User: The target is a 2-epi-5-epi-valiolone epimerase from Solirubrobacterales, and the binder is a 66-residue minibinder.

Target: MAGLVGIQHVSSTVRDLGETLGWYRDVLGVEPFMTMEAEGPELSAGLRVPGAALDVAFLKVGGAWIELIEYVKPDDTNDDVVLRRCDHGAAHICFEVEDIQAAYQHLLAHDVDCYNEPTYVPAGPLEGAWFLYFDGPEGLKYELHQMPEGWAE

Starting binder: DDEDEALDFALRFVESSAKGNLKVRIYAFFSPEFRERFRRKLEKISGKNIRVSFVDSVDDLFRRRR

Structure prediction before any mutation:
């Protein structure tokens, strides 16, 4: 394989792009820098999804890109297949924060399903860190992580 | 800096799409300065299947998509 140079983006497929973008704005404080509606034979072939028509949003958080995709076509996607965190193939996005306690209170104020209070890491390579798992709309899975003091220094 | 990266991406996407049969409508969240820069570069790209709109917010986006 030719060398990978980094992760260019992570992507989530969503049922309703507008509602998801609203949640990103209101809860996470992130807005897209671009959205697009796209369809065509090159796209359908590349995705291996016949007749694909997409609404796509691109957002940037720090140095990372997030892509959100709604498939307008096909419109027969299932809504009942939401993976648990322990199911094979499950994935989540972890956001680094400077103040996880303040972020936690913010999430609670927006009725976000936070699994518990932020958890302290008492030992090991990440001693002094904190983490918190929470759910977004439509079964989207997230995590906040506060790194130990001075980690990047 | 972030707007420069977004501008470059949008232009490359438009140029690539203009060569194919892709139908694309782009809604770009650019500042007024970057909208003008984008427009100037778009004048040199022929693409009947590409439309670009500028939006100020997610709420503005929904009004335009109707």
């Amino acid at each position: 394989m030719a060398g990978l140079v980094g992760i260019q983006h992570v992507s989530s497929t969503v049922r309703d792009l507008g509602e998801t973008l609203g949640w990103y704005r209101d809860v996470l404080g992130v807005e897209p820098f671009m959205t697009m509606e796209a369809e065509g034979p090159e796209l359908s072939a590349g995705l291996r999804v016949p007749g694909a028509a997409l609404d796509v949003a691109f957002l940037k958080v720090g140095g990372a890109w997030i892509e959100l995709i709604e498939y307008v076509k096909p419109d027969d996607t299932n809504d009942d297949v939401v993976l648990r965190r322990c199911d094979h193939g499950a994935a989540h996005i972890c956001f680094e924060v400077e103040d996880i306690q303040a972020a936690y209170q913010h999430l609670l104020a927006h009725d976000v399903d936070c699994y518990n209070e932020p958890t302290y890491v008492p030992a090991g390579p990440l001693e002094g860190a904190w983490f918190l798992y929470f759910d977004g709309p439509e079964g989207l899975k997230y995590e906040l992580h506060q790194m130990p003091e001075g980690w990047a220094e | 800096d972030d707007e420069d990266e977004a501008l470059d991406f949008a232009l490359r996407f438009v140029e690539s799409s203009a060569k194919g049969n892709l139908k694309v409508r782009i809604y770009a969240f650019f500042s007024p300065e970057f909208r003008e820069r984008f427009r100037r570069k778009l004048e040199k790209i022929s693409g009947k299947n590409i439309r670009v709109s500028f939006v100020d917010s997610v709420d503005d986006l929904f009004r335009r998509r109707r």

How does this design sit?

Advisor: All structures and outcomes here are computed, and none is measured. The binder's first strand pairs with a target strand, its K23, R25, Y27 and F29 making backbone hydrogen bonds to target E39, E37, T35 and F33.

On one side, the binder's first helix lays F9 and F13 over target M34, M36, F58 and W65, while its D2 and E5 form salt bridges with target K60. On the other, the third helix sets V58 against target L21 and P32, and pairs D59 with target R25 and R65 with target E37 and D55.

User: Taking the best design so far as the parent at each step, what does R to K at position 65 do?

Advisor: Predicted affinity holds steady. Lysine keeps the positive charge and the salt bridges to target E37 and D55, so it seems an adequate stand-in. The parent stays.

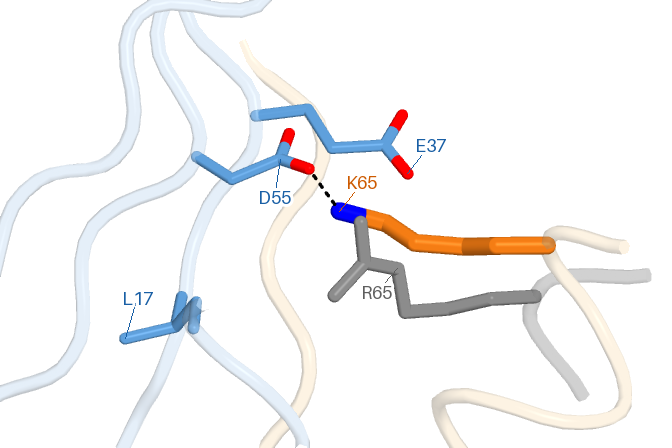
R to K at position 65 near target L17, E37 and D55, with the old side chain gray, the new one orange and target residues blue. Each close-up shows one of several predicted models, with close polar atoms joined by dashes; the discussion ignores those that don't recur across predictions.

User: What about V to K at position 24 with R to K at position 25?

Advisor: There is little change in predicted affinity, and neither substitution is kept. In the parent's strand, V24 only grazes target M36, E37 and A38, while R25 pairs with target E37. The variant's placement is uncertain, so this is weak evidence that both lysines fit.

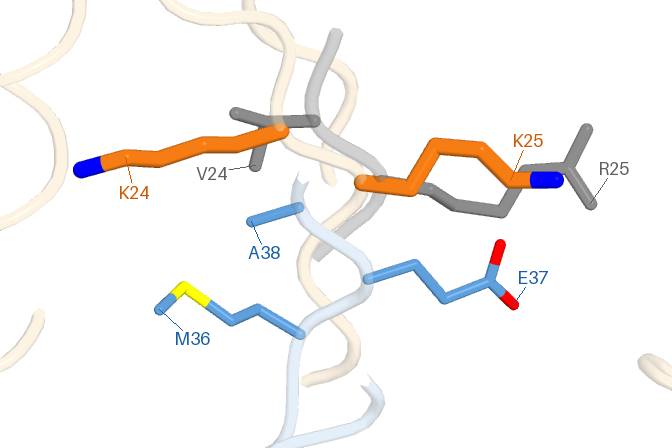
The lysine substitutions at positions 24 and 25, with target M36, E37 and A38.

User: And I to L at position 26 with Y to Q at position 27?

Advisor: Predicted affinity falls, so the parent stands. Binder I26 rests on target M34, and Y27 lies against and hydrogen-bonds to target E37. Losing a strand-favoring branched residue and an aromatic ring might weaken the pairing, but the variant cannot be placed reliably and neither substitution is isolated.

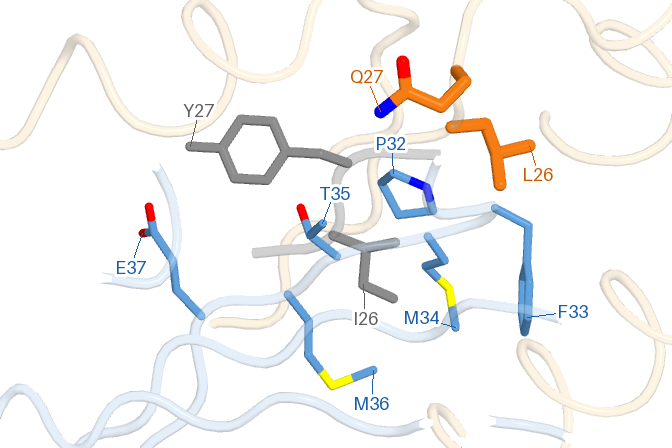
I to L at position 26 and Y to Q at position 27, overlaid on the parent's pose beside target P32 through E37.

User: How do N to G at position 21 and F to I at position 29 fare?

Advisor: They leave predicted affinity about level and are not kept. Glycine gives up the binder loop's contact with target P41 and its hydrogen bond to target E42. Isoleucine retains target P32 and F33, backbone bond included, but no longer reaches M34 or T35. New contacts from binder F13 and V24 to the target's methionines may compensate.

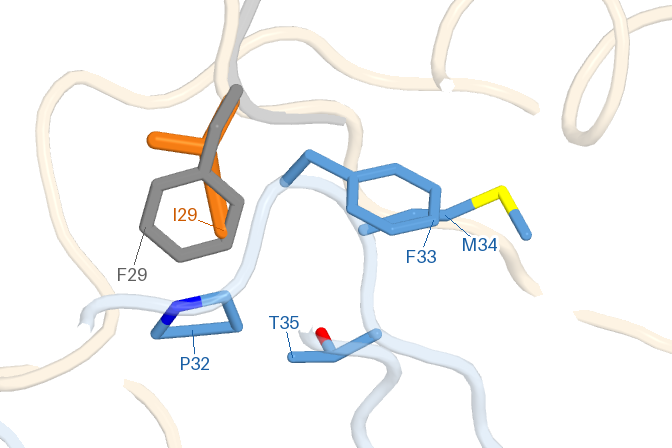
F to I at position 29, with target P32, F33, M34 and T35.

User: What happens with R to W at position 65?

Advisor: Predicted affinity is essentially unchanged. The salt bridges go, and tryptophan instead lies against target L17, L21, T35 and D55, while binder F29 loses much of its packing. A broad nonpolar surface apparently offsets those losses. Arginine stays.

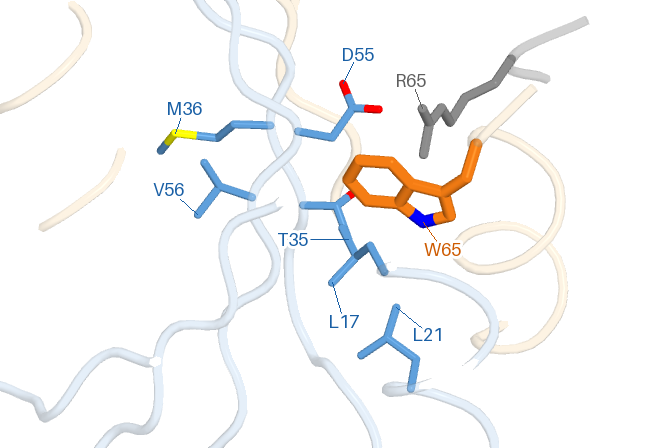
R to W at position 65, with the old binder overlaid on the new pose near target L17, L21, T35 and D55.

User: And A to K at position 10?

Advisor: Here predicted affinity falls, and the substitution is dropped. The alanine, in the first helix, just brushes target M34. A long charged side chain may be hard to fit beside that nonpolar patch, though the variant has no dependable pose to confirm it.

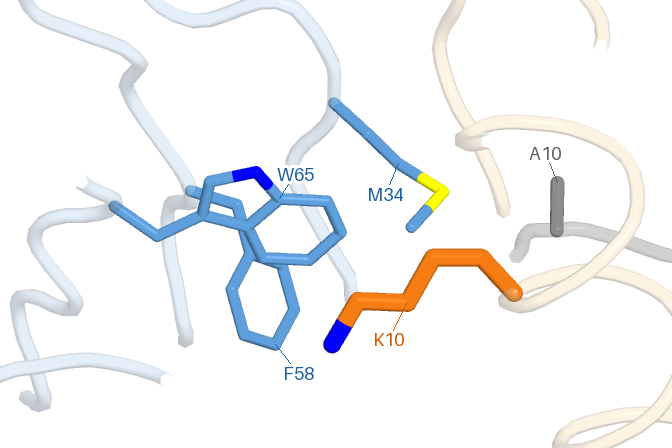
A to K at position 10, overlaid on the parent's pose near target M34, F58 and W65.

User: What comes of F to Y at position 9 with R to K at position 25?

Advisor: Predicted affinity rises sharply, and this becomes the parent. Binder Y9 keeps target F58 and W65 and trades M34 for F33, while binder F13 extends to target M34 and F58. Binder K25 holds target E37 just as arginine does, and binder N21 loses its contacts. The rearrangement suggests that the first helix seats better, but the substitutions arrive together, so neither can take the credit.

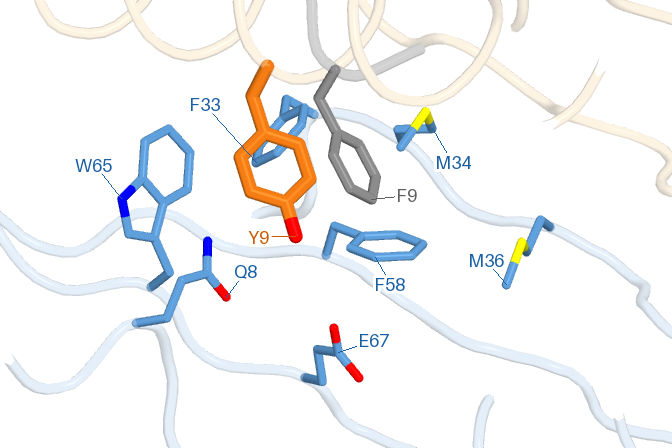
F to Y at position 9, with target Q8, F33, M34, M36, F58, W65 and E67.

User: What about L to K at position 22 with V to L at position 24?

Advisor: Predicted affinity hardly moves, and the parent stays. Binder L22 nestles against target A38 and L43, whereas lysine only skims target E39. Leucine at position 24 meets target A38 as valine does. The loop's nonpolar contact seems dispensable in this combination.

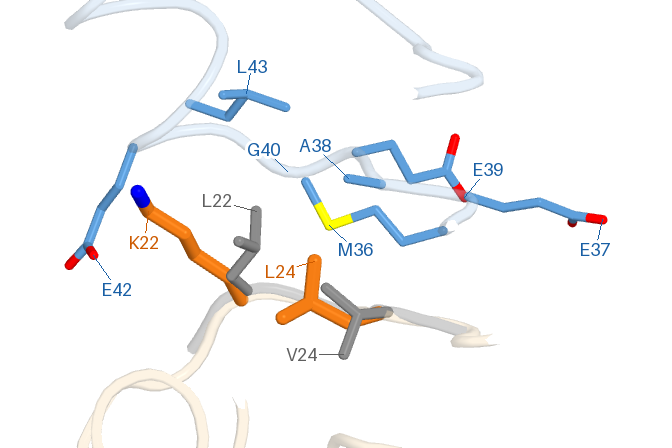
L to K at position 22 and V to L at position 24, with target M36 through G40, E42 and L43.

User: And L to I at position 22 alone?

Advisor: The prediction shows no real change in affinity. Isoleucine keeps target L43 and lets go of target A38, again suggesting a tolerant loop position. Leucine is retained.

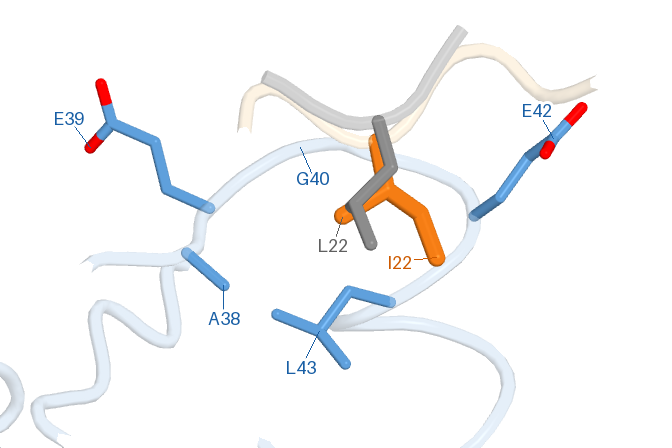
L to I at position 22, with target A38, E39, G40, E42 and L43.

User: How about A to M at position 10 with K to R at position 23?

Advisor: The pair makes predicted affinity fall and is not carried forward. Arginine adds a salt bridge to target E39, and methionine touches target M34 as alanine does. However, binder Y9 loses target F33, F13 loses target M34, and E5 loses its packing against target K60. Bulk at position 10 may displace the helix, which would fit the lysine result there, though methionine is not tested alone.

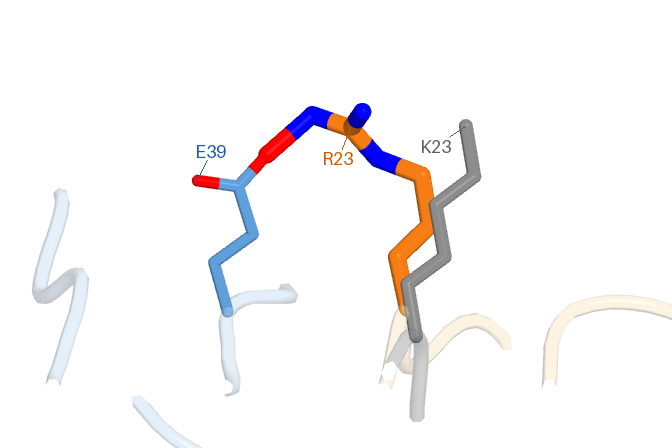
K to R at position 23, with target E39.

User: What does R to M at position 65 do?

Advisor: Predicted affinity falls steeply, so arginine stays. Methionine cannot form salt bridges with target E37 and D55, and no trustworthy pose emerges. Charge alone is an incomplete explanation, since tryptophan is tolerated in the earlier parent. Perhaps methionine supplies neither the charge nor enough surface to replace it.

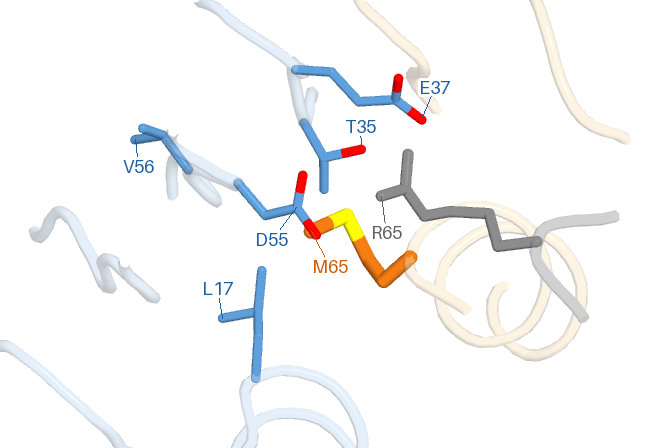
R to M at position 65, overlaid on the parent's pose near target L17, T35, E37, D55 and V56.

User: And F to V at position 13?

Advisor: Predicted affinity rises, giving a new parent. Valine reaches the same target M34, M36 and F58 as the larger ring. Binder Y9 gains a hydrogen bond to target Q8, L22 meets target G40, and I26 meets target M36. The smaller side chain plausibly lets the surrounding surfaces settle together.

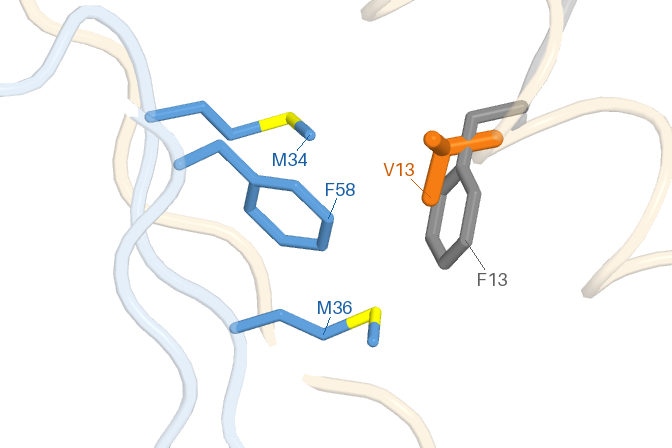
F to V at position 13, with target M34, M36 and F58.

User: What follows from A to E at position 6 with V to L at position 58?

Advisor: Together they make predicted affinity rise, and both join the parent. Binder E6 keeps target F33 and also reaches K60 and W65, bringing negative charge near that lysine. Binder L58 adds target R25 to L21 and P32. This longer reach may outweigh the packing lost between binder Y27 and target E37, and between binder F29 and L61 and target T35. Each substitution's share is unknown.

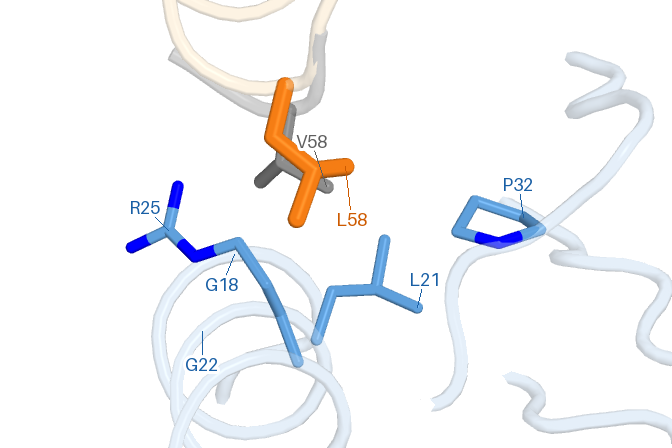
V to L at position 58, with target G18, L21, G22, R25 and P32.

User: What about Y to L at position 27?

Advisor: A large fall in predicted affinity follows, and tyrosine stays. The position's backbone bond to target T35 survives, so its own contacts do not explain the result. Elsewhere, binder R65 loses its salt bridge to target E37, F30 leaves target F33, and N21 loses a hydrogen bond to target E42. The ring may help organize the interface indirectly.

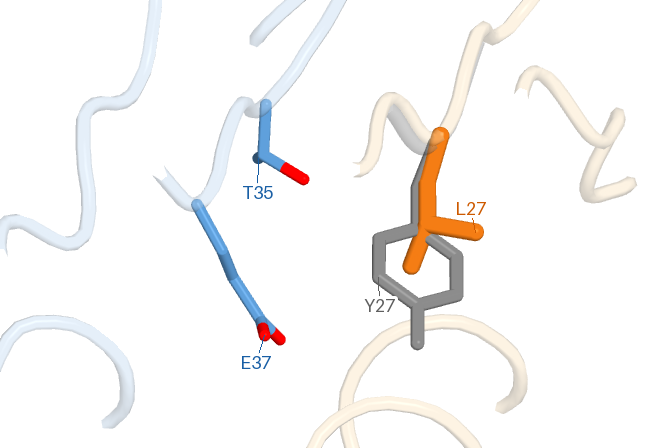
Y to L at position 27, with target T35 and E37.

User: And V to A at position 24 with R to T at position 51?

Advisor: Predicted affinity stays close to the parent's, and neither is adopted. Alanine still touches target M36, and position 51, on the second strand, has no lasting target contact either way. The binder's loop loses its hold on target G40 and E42, perhaps balanced by its strand lying closer against target E37 and E39.

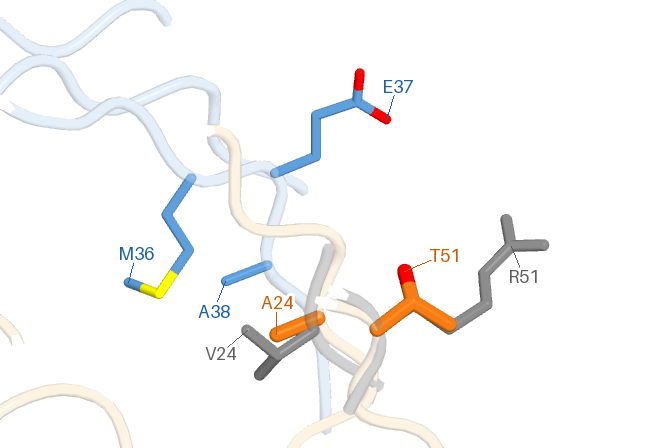
V to A at position 24 and R to T at position 51, with target M36, E37 and A38.

User: How do L to A at position 58 and D to Y at position 59 fare?

Advisor: Predicted affinity falls a long way, and the parent is kept. Alanine touches only target P32, giving up L21 and R25. Tyrosine leans on target R25 but cannot replace aspartate's salt bridge. Either loss could loosen the third helix, and renewed contacts from binder Y27 and F29 evidently do not compensate.

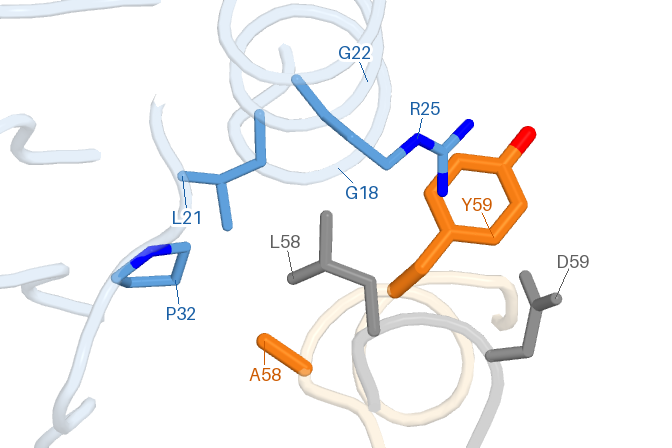
L to A at position 58 and D to Y at position 59, with target G18, L21, G22, R25 and P32.

User: What does I to V at position 26 do?

Advisor: It makes no appreciable difference to predicted affinity. Valine is also branched and nonpolar, and still meets target M34 and M36, so the extra carbon seems unnecessary. Isoleucine stays.

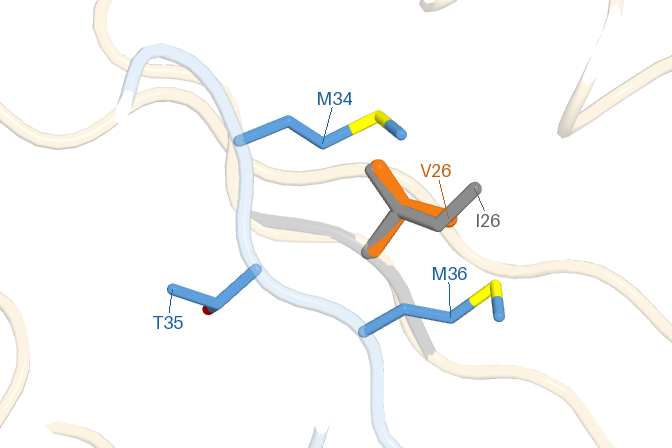
I to V at position 26, with target M34, T35 and M36.

User: Which design is best overall?

Advisor: The one carrying E6, Y9, V13, K25 and L58. Its predicted affinity is far above the start's, and its interface is modelled with confidence.

Final binder: DDEDEELDYALRVVESSAKGNLKVKIYAFFSPEFRERFRRKLEKISGKNIRVSFVDSLDDLFRRRR

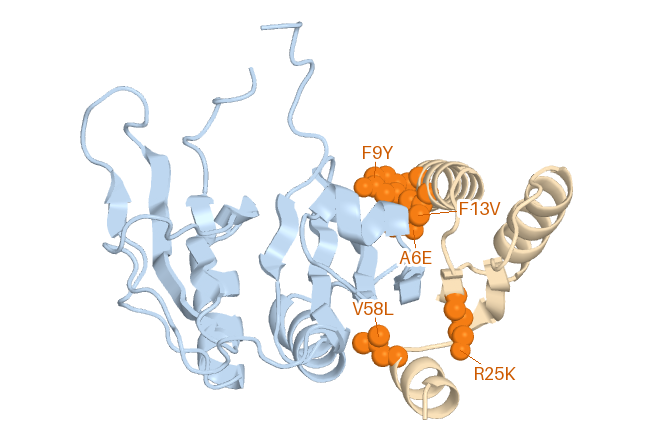
The final complex, with the target pale blue, the binder pale orange and side chains that differ from the start as orange spheres.

User: What does this target want from a binder?

Advisor: The predictions favor a strand paired along target F33 to E39, with tyrosine at binder position 27 and a branched nonpolar residue at 26 against the target's methionines.

In the first helix, they favor a small residue at position 10 and valine over phenylalanine at 13. The best design also has acidic residues at 2, 5 and 6 around target K60, and tyrosine at 9, whose ring covers target F33, F58 and W65 while it hydrogen-bonds to target Q8 and E67.

In the third helix, they favor leucine at position 58 together with aspartate at 59 facing target R25, and a positive residue at 65 for target E37 and D55, although tryptophan is tolerated there in the starting design.

Binder positions 22 and 24 look forgiving. The predictions argue against long side chains at 10, removing the ring at 27, methionine at 65, and giving up both the packing at 58 and the charge at 59.